Designing a small protein against RraB

How can a small protein hold on to a surface that mixes acidic side chains, exposed backbone and hydrophobic patches? Polar groups give up water on binding and need new partners, while nonpolar ones need a close fit. That is the problem posed by this site on the ribonuclease E inhibitor RraB from Asticcacaulis taihuensis. All structures and binding changes here are computational predictions, not experimental observations.

Target sequence: MDADWSIYREFLYPDAKAYRTILDRRVLESLNAHGDNAVVPHKLDHRVYLMAEGQARPFIDQILTLGFQLEGHEDNGDGVTVDFFRTDLLQNIDELTNELEDLAETFGGTYDGWGTEVITA

Starting binder, 79 residues: SPPRINNFRSDYKIKMERGIVDGKEVLIFRIKDPKGRTLELILDVNDPEDREIARRIYKRYPQGLTKKNRAIIEEVLAR

Predicted complex (target, then binder):
């Protein structure tokens, strides 16, 4: 079997916005397959990568202003990973991830993605 | 515990090195996905399609790259 199909798509897909939509669809489809209740608010965990602490600190200040909470951040010498969360409706995910992607780019960083815990019932 | 579902790109592990293959300057990427599957990409720094792939790795997966490797890609892409 072609073991690199999913990796292949990750690197060859040209349109970043379309690619973001595909990645977000994968999470939504997996949640649905696990019996998730899509209409209730979910705690959404987000990750952003920034080049240095000098960019990470003002990014953190901004997300706190927007009502997110900081889970933590880690400087590994090559860059800084910021993990943060907020409770949101899944129906708003496309607008949310697009806004966070644009925000991360404003600080010279990259929006890595999001996740959540399945909620049944 | 309920399952957790995510799409984090940083779960991919990326290593890069420079090389010469058949007289061509290349960037060699070795990528491991969360399931342990591996992919090797040998990218000709003068080939427009290979340069675009390098740009996407640089842009979309920066946490898999060291500062040194990012600077190398930046120099290649600036040519």
């Amino acid at each position: 079997m072609d073991a690199d199909w999913s990796i292949y798509r990750e690197f060859l897909y040209p349109d970043a916005k379309a690619y973001r939509t595909i990645l977000d669809r994968r999470v939504l489809e997996s949640l649905n397959a696990h019996g998730d209740n899509a209409v209730v608010p979910h705690k959404l965990d987000h990750r952003v990568y920034l080049m240095a602490e000098g960019q990470a600190r003002p990014f953190i200040d901004q997300i706190l202003t927007l009502g997110f909470q900081l889970e933590g951040h880690e400087d590994n010498g090559d860059g800084v990973t910021v993990d943060f969360f907020r409770t949101d409706l899944l129906q708003n995910i496309d607008e949310l991830t697009n806004e966070l992607e644009d925000l991360a780019e404003t600080f010279g960083g990259t929006y890595d993605g999001w996740g959540t815990e399945v909620i049944t019932a | 515990s309920p399952p957790r579902i995510n799409n984090f790109r940083s779960d991919y592990k990326i290593k890069m090195e420079r090389g010469i293959v058949d007289g061509k300057e290349v960037l060699i990427f070795r990528i491991k996905d969360p399931k342990g599957r591996t992919l090797e990409l040998i990218l000709d720094v003068n080939d427009p399609e290979d340069r675009e792939i390098a740009r996407r790795i640089y842009k979309r997966y920066p946490q898999g790259l060291t500062k040194k490797n990012r600077a190398i890609i930046e120099e290649v892409l600036a040519r």

The binder's first strand pairs with the target backbone at W114 and T116, while its loops and helices reach the surrounding surface. Substitutions always refer to the binder, and each trial is compared with the baseline, the best design so far.

Trial 1 is P2H+F8N+R9Y. P2 rests against target E117, F8 lies on target R47 and D112 through W114, and R9 touches target Y19 near the like-charged R20. Predicted binding is weaker. H2 shifts to target V118 and T120, Y9 packs on target Y19 and L23, and N8 trades packing for backbone hydrogen bonds. Losing the phenyl ring may be the cost, though the substitutions cannot be separated.

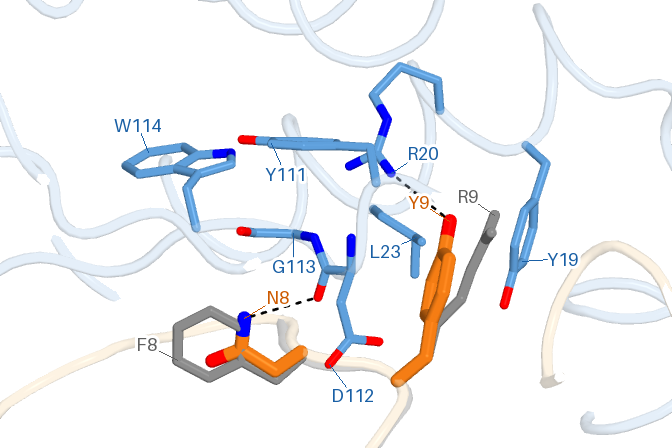
R9Y and F8N near target Y19, L23 and D112 through W114, with old side chains gray, new ones orange and target residues blue. Here and below, any dashes link polar atoms that lie close in one sampled model; the description keeps to bonds found in a majority of the models.

Trial 2 makes Y12N+L65K+R70N. Y12 contacts target I7, L65 grazes target D78, and R70 packs on target M51 while hydrogen-bonding to target Y49 and the D78 backbone. By the model, this variant is much less likely to bind. K65 gains a hydrogen bond to target T110, but N12 has no steady contact and N70 only brushes M51. Binder K67 also loses its bonds to target G77 and D78. Both asparagines are plausibly too short.

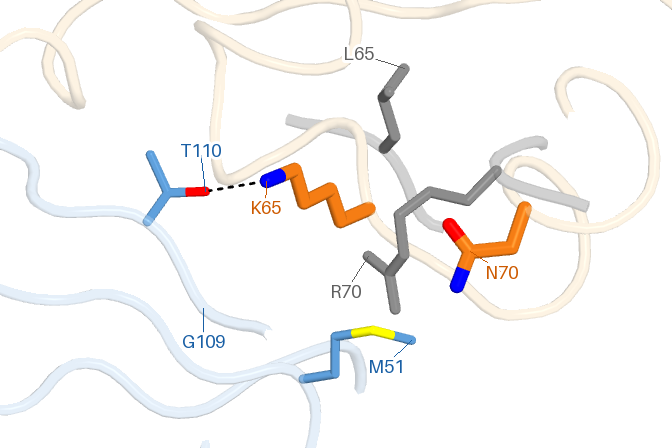
L65K and R70N near target M51 and T110, with the old binder superimposed on the new pose.

Trial 3, R60K, changes an arginine in the first helix that leans on target Y19. Predicted binding weakens. The lysine hydrogen-bonds to the backbone of target P14 but leaves Y19. Charge is conserved, so arginine's flat, multi-donor guanidinium group probably matters.

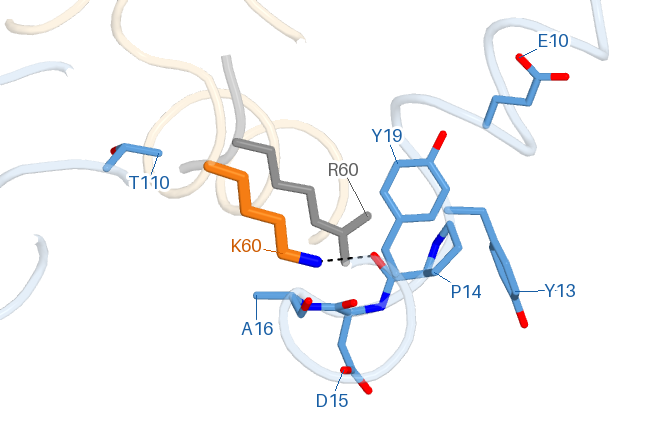
R60K near target P14 and Y19.

Trial 4 tries I5F in the first strand, where isoleucine packs against target V27, S30 and L31. Predicted binding is essentially unchanged. The ring reaches target H34 and V118 but gives up V27, and binder P3 loses H34. Packing seems redistributed with little net gain.

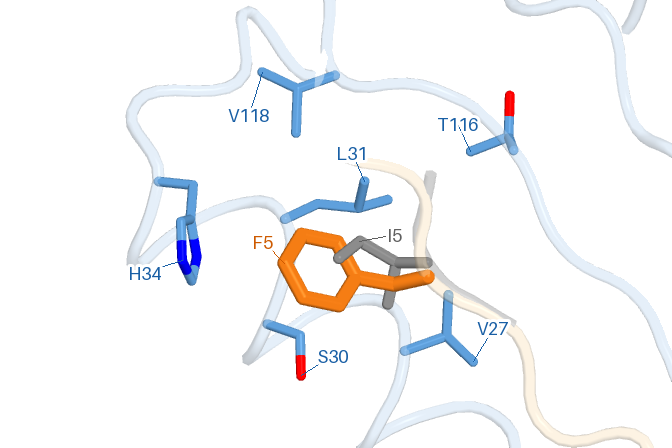
I5F among target V27, S30, L31, H34 and V118.

Trial 5, P3I, replaces a loop proline that touches target H34 and V118 and hydrogen-bonds to V118 through the backbone. The model finds little difference. Isoleucine keeps all these contacts, suggesting that either nonpolar shape serves.

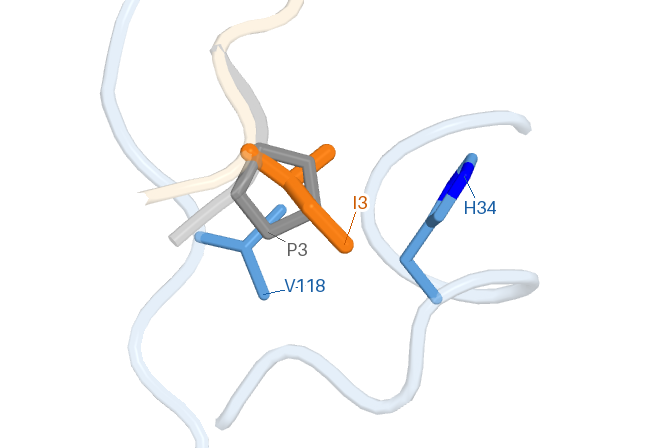
P3I beside target H34 and V118.

Trial 6 combines N6K+R9P+Y61F. N6 skims target V27, W114 and G115, R9 sits by target Y19 and R20, and Y61 packs on target F11. Predicted binding is stronger, and all three substitutions enter the baseline. K6 and F61 keep their predecessors' contacts, while P9 settles against target F11 and D112. Binder D11 gains a salt bridge to target R47, and binder I5 extends to target H34 and V118. Proline may stiffen the loop and relieve repulsion from R20, but the credit belongs to the set.

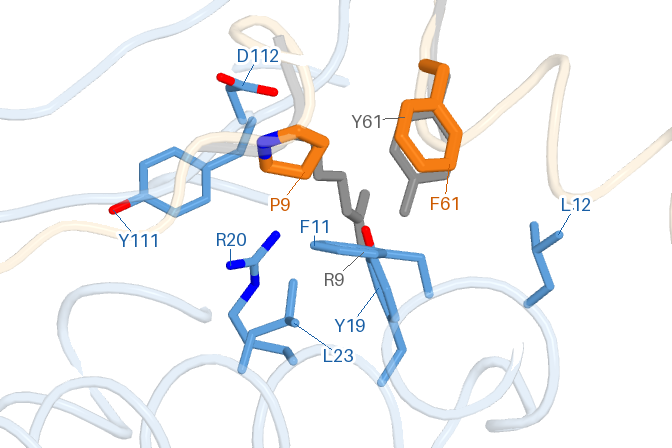
R9P and Y61F near target F11, Y19, R20 and D112.

Trial 7 is R4Y. This strand arginine forms a salt bridge with target D45 but lies close to the positive target K43. The variant is more likely to bind, by the model, and becomes the baseline. Tyrosine hydrogen-bonds to D45 and packs against it and target G115 through E117. It probably benefits from keeping a polar partner while adding packing and removing a repulsion.

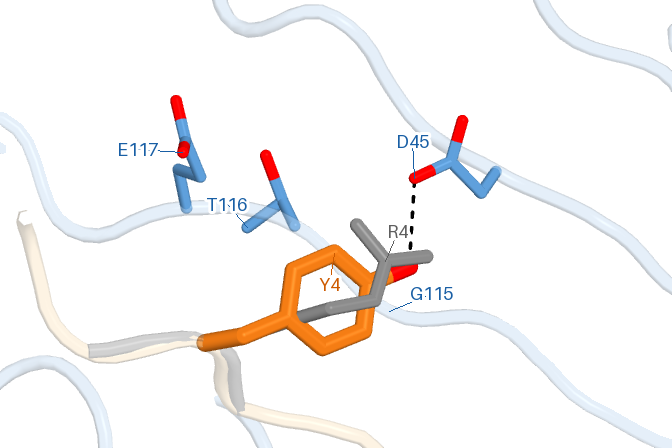
Y4 from R4Y, with target D45 and G115 through E117.

Trial 8 makes R70E in the second helix, where arginine lies on target M51 and hydrogen-bonds to the backbone of target D78. Predicted binding falls sharply. Glutamate finds no stable contact, and binder K67 again loses its hydrogen bonds. A shorter, negative side chain cannot donate to a carbonyl and is likely repelled by this acidic loop.

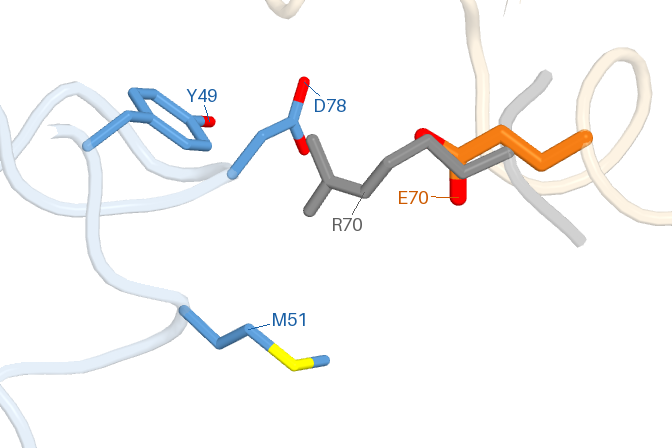
R70E near target Y49, M51 and D78.

Trial 9 tests R60L. In the current baseline, R60 hydrogen-bonds to the backbones of target F11 and P14 and packs on target Y19. Binding is predicted to be much weaker. Leucine merely packs on F11. With R60K, this suggests that the site wants arginine's reach and multiple donors, which lysine supplies partly and leucine lacks.

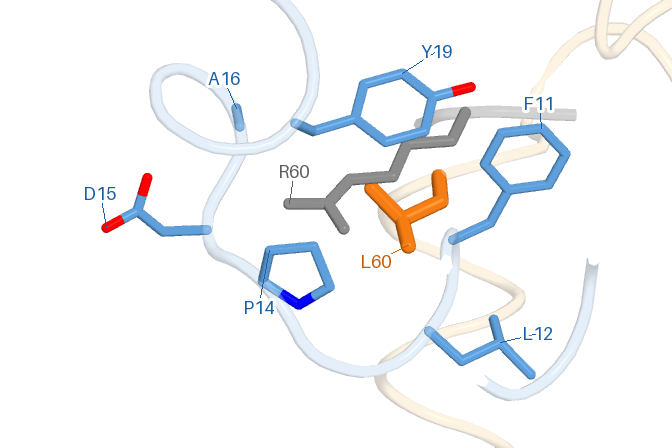
R60L near target F11, P14 and Y19.

Trial 10, K67Y, alters a second-helix lysine that hydrogen-bonds to the backbone of target G77 and both packs on and bonds to target D78. The model makes binding less likely. Tyrosine retains only the bond from its own backbone to D78. A flexible cation presumably suits this loop better than a rigid, neutral ring.

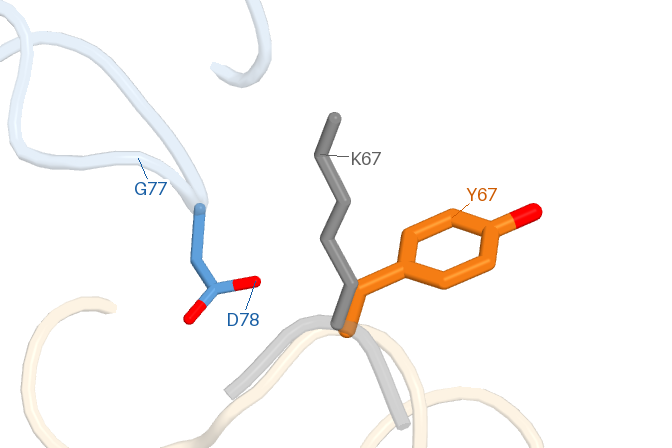
K67Y beside target G77 and D78.

Trial 11 joins I31F+K32I+I53V. I31 contacts target I7, K32 has no regular partner, and I53 is at the fringe of target Y8 and L12. Predicted binding stays about level. F31 adds contact with L12, while I32 and V53 remain as peripheral as their predecessors. These positions appear tolerant, although opposing effects could cancel.

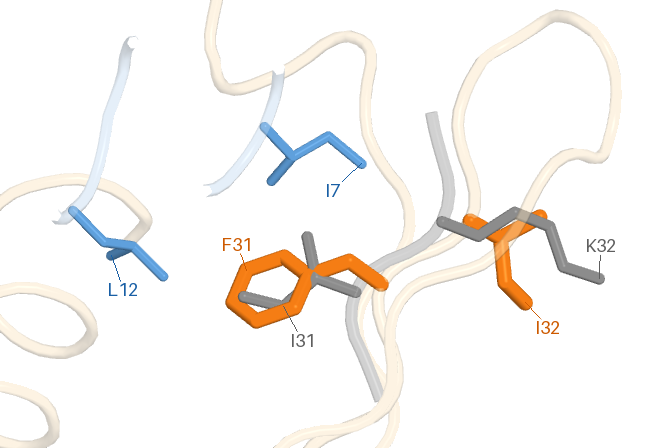
I31F and K32I with target I7 and L12.

Trial 12 is D33E+L41I+F61R. D33 sits near the like-charged target D4, L41 grazes target L12, and F61 packs on target F11. The result is far weaker predicted binding. E33 and I41 make only marginal contacts, R61 still lies on F11, and binder R56 stops packing on L12. Placing a charge against a hydrophobic patch may be costly, but the contacts do not settle the cause.

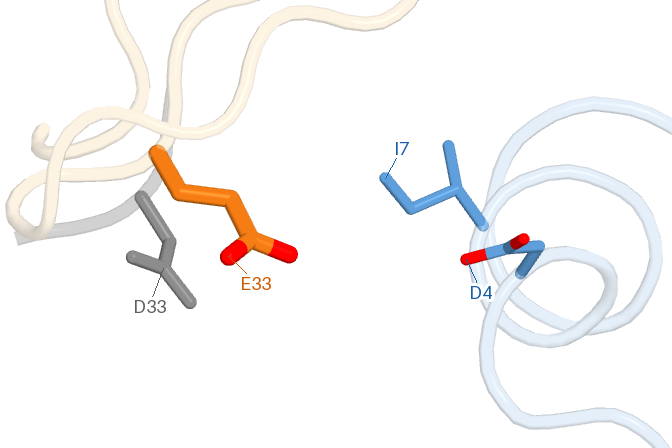
D33E near target D4 and I7.

Trial 13 combines F8Y+L41I+R60L. F8 covers target R47 and D112 through W114, L41 is at the edge of target L12, and R60 bonds to the target backbone at F11 and P14. The design is far less likely to bind, by the model. No reliable bound arrangement emerges, so new contacts cannot be assigned. R60L was already very damaging alone, which leaves the other two substitutions unjudged.

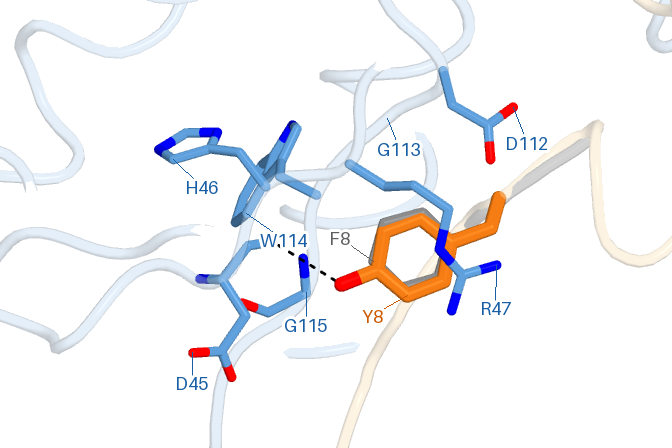
F8Y with target R47 and D112 through W114.

Trial 14, I53M, changes a first-helix residue that only just reaches target Y8 and L12. Predicted binding hardly moves. Methionine does pack on L12, but extra contact at this margin apparently adds little.

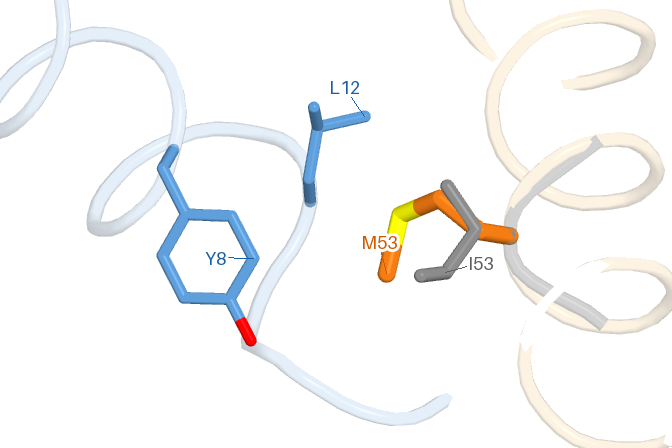
I53M near target Y8 and L12.

Trial 15 makes K6Q, at a lysine in light contact with target V27, W114 and G115. Predicted binding is weaker. Glutamine touches the same residues just as lightly, so local contacts do not explain the loss. Longer-range attraction between lysine and this acidic target is one possibility.

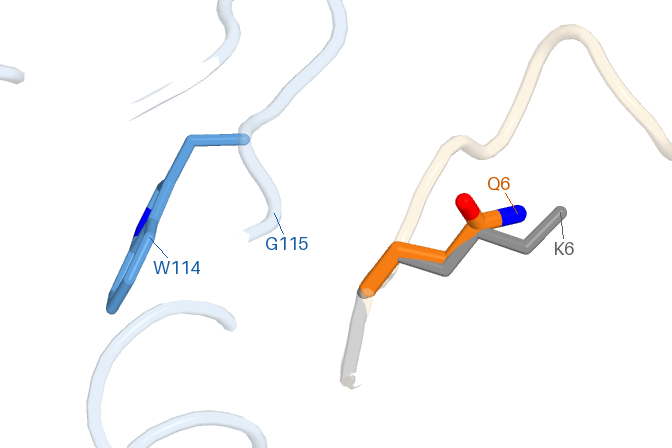
K6Q beside target W114 and G115.

Trial 16 is F8I+I53V+R70H. F8 rests on target R47 and D112 through W114, I53 skirts target Y8 and L12, and R70 engages target M51 and D78. Predicted binding is much weaker. I8 keeps the same neighbors, V53 loses touch, and H70 retains M51 but not the hydrogen bond to D78. That loss fits the other replacements of R70, though the smaller side chain at position 8 may contribute.

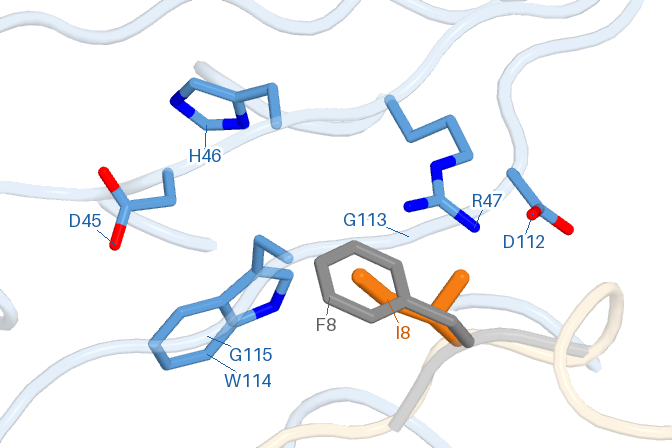
F8I against target R47 and D112 through W114.

The best design overall comes from trial 7 and carries R4Y+N6K+R9P+Y61F. Its predicted binding is far stronger than that of the start, and its interface is modelled with confidence.

Final binder: SPPYIKNFPSDYKIKMERGIVDGKEVLIFRIKDPKGRTLELILDVNDPEDREIARRIYKRFPQGLTKKNRAIIEEVLAR

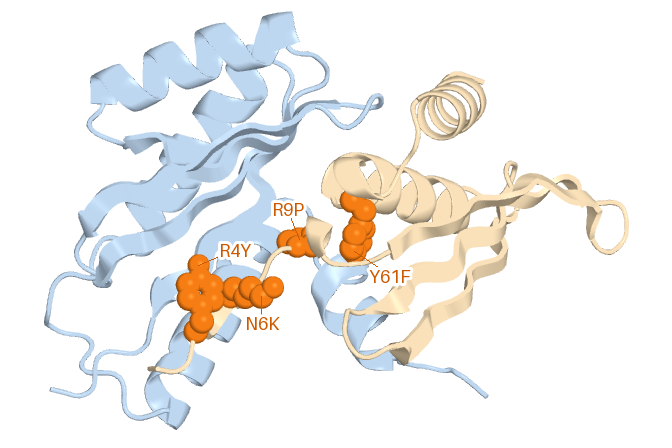
The final complex, with the target pale blue, the binder pale orange and the substituted side chains as orange spheres.

The predictions favor a binder strand paired with target W114 and T116, carrying tyrosine at position 4 to meet target D45, a hydrophobic residue at 5 against the target helix, and lysine over glutamine at 6. They also favor arginines at binder positions 60 and 70 and lysine at 67, long cations that reach exposed target backbone at F11, P14, G77 and D78. Binder F8, P9 and F61 provide nonpolar packing around target W114 and F11, although the evidence for each comes only from combined substitutions.

Binder positions 3, 31 and 53 seem to accept other nonpolar side chains with little predicted change. What the predictions disfavor most is replacing either arginine with something shorter, especially a hydrophobic residue at 60 or an acidic one at 70.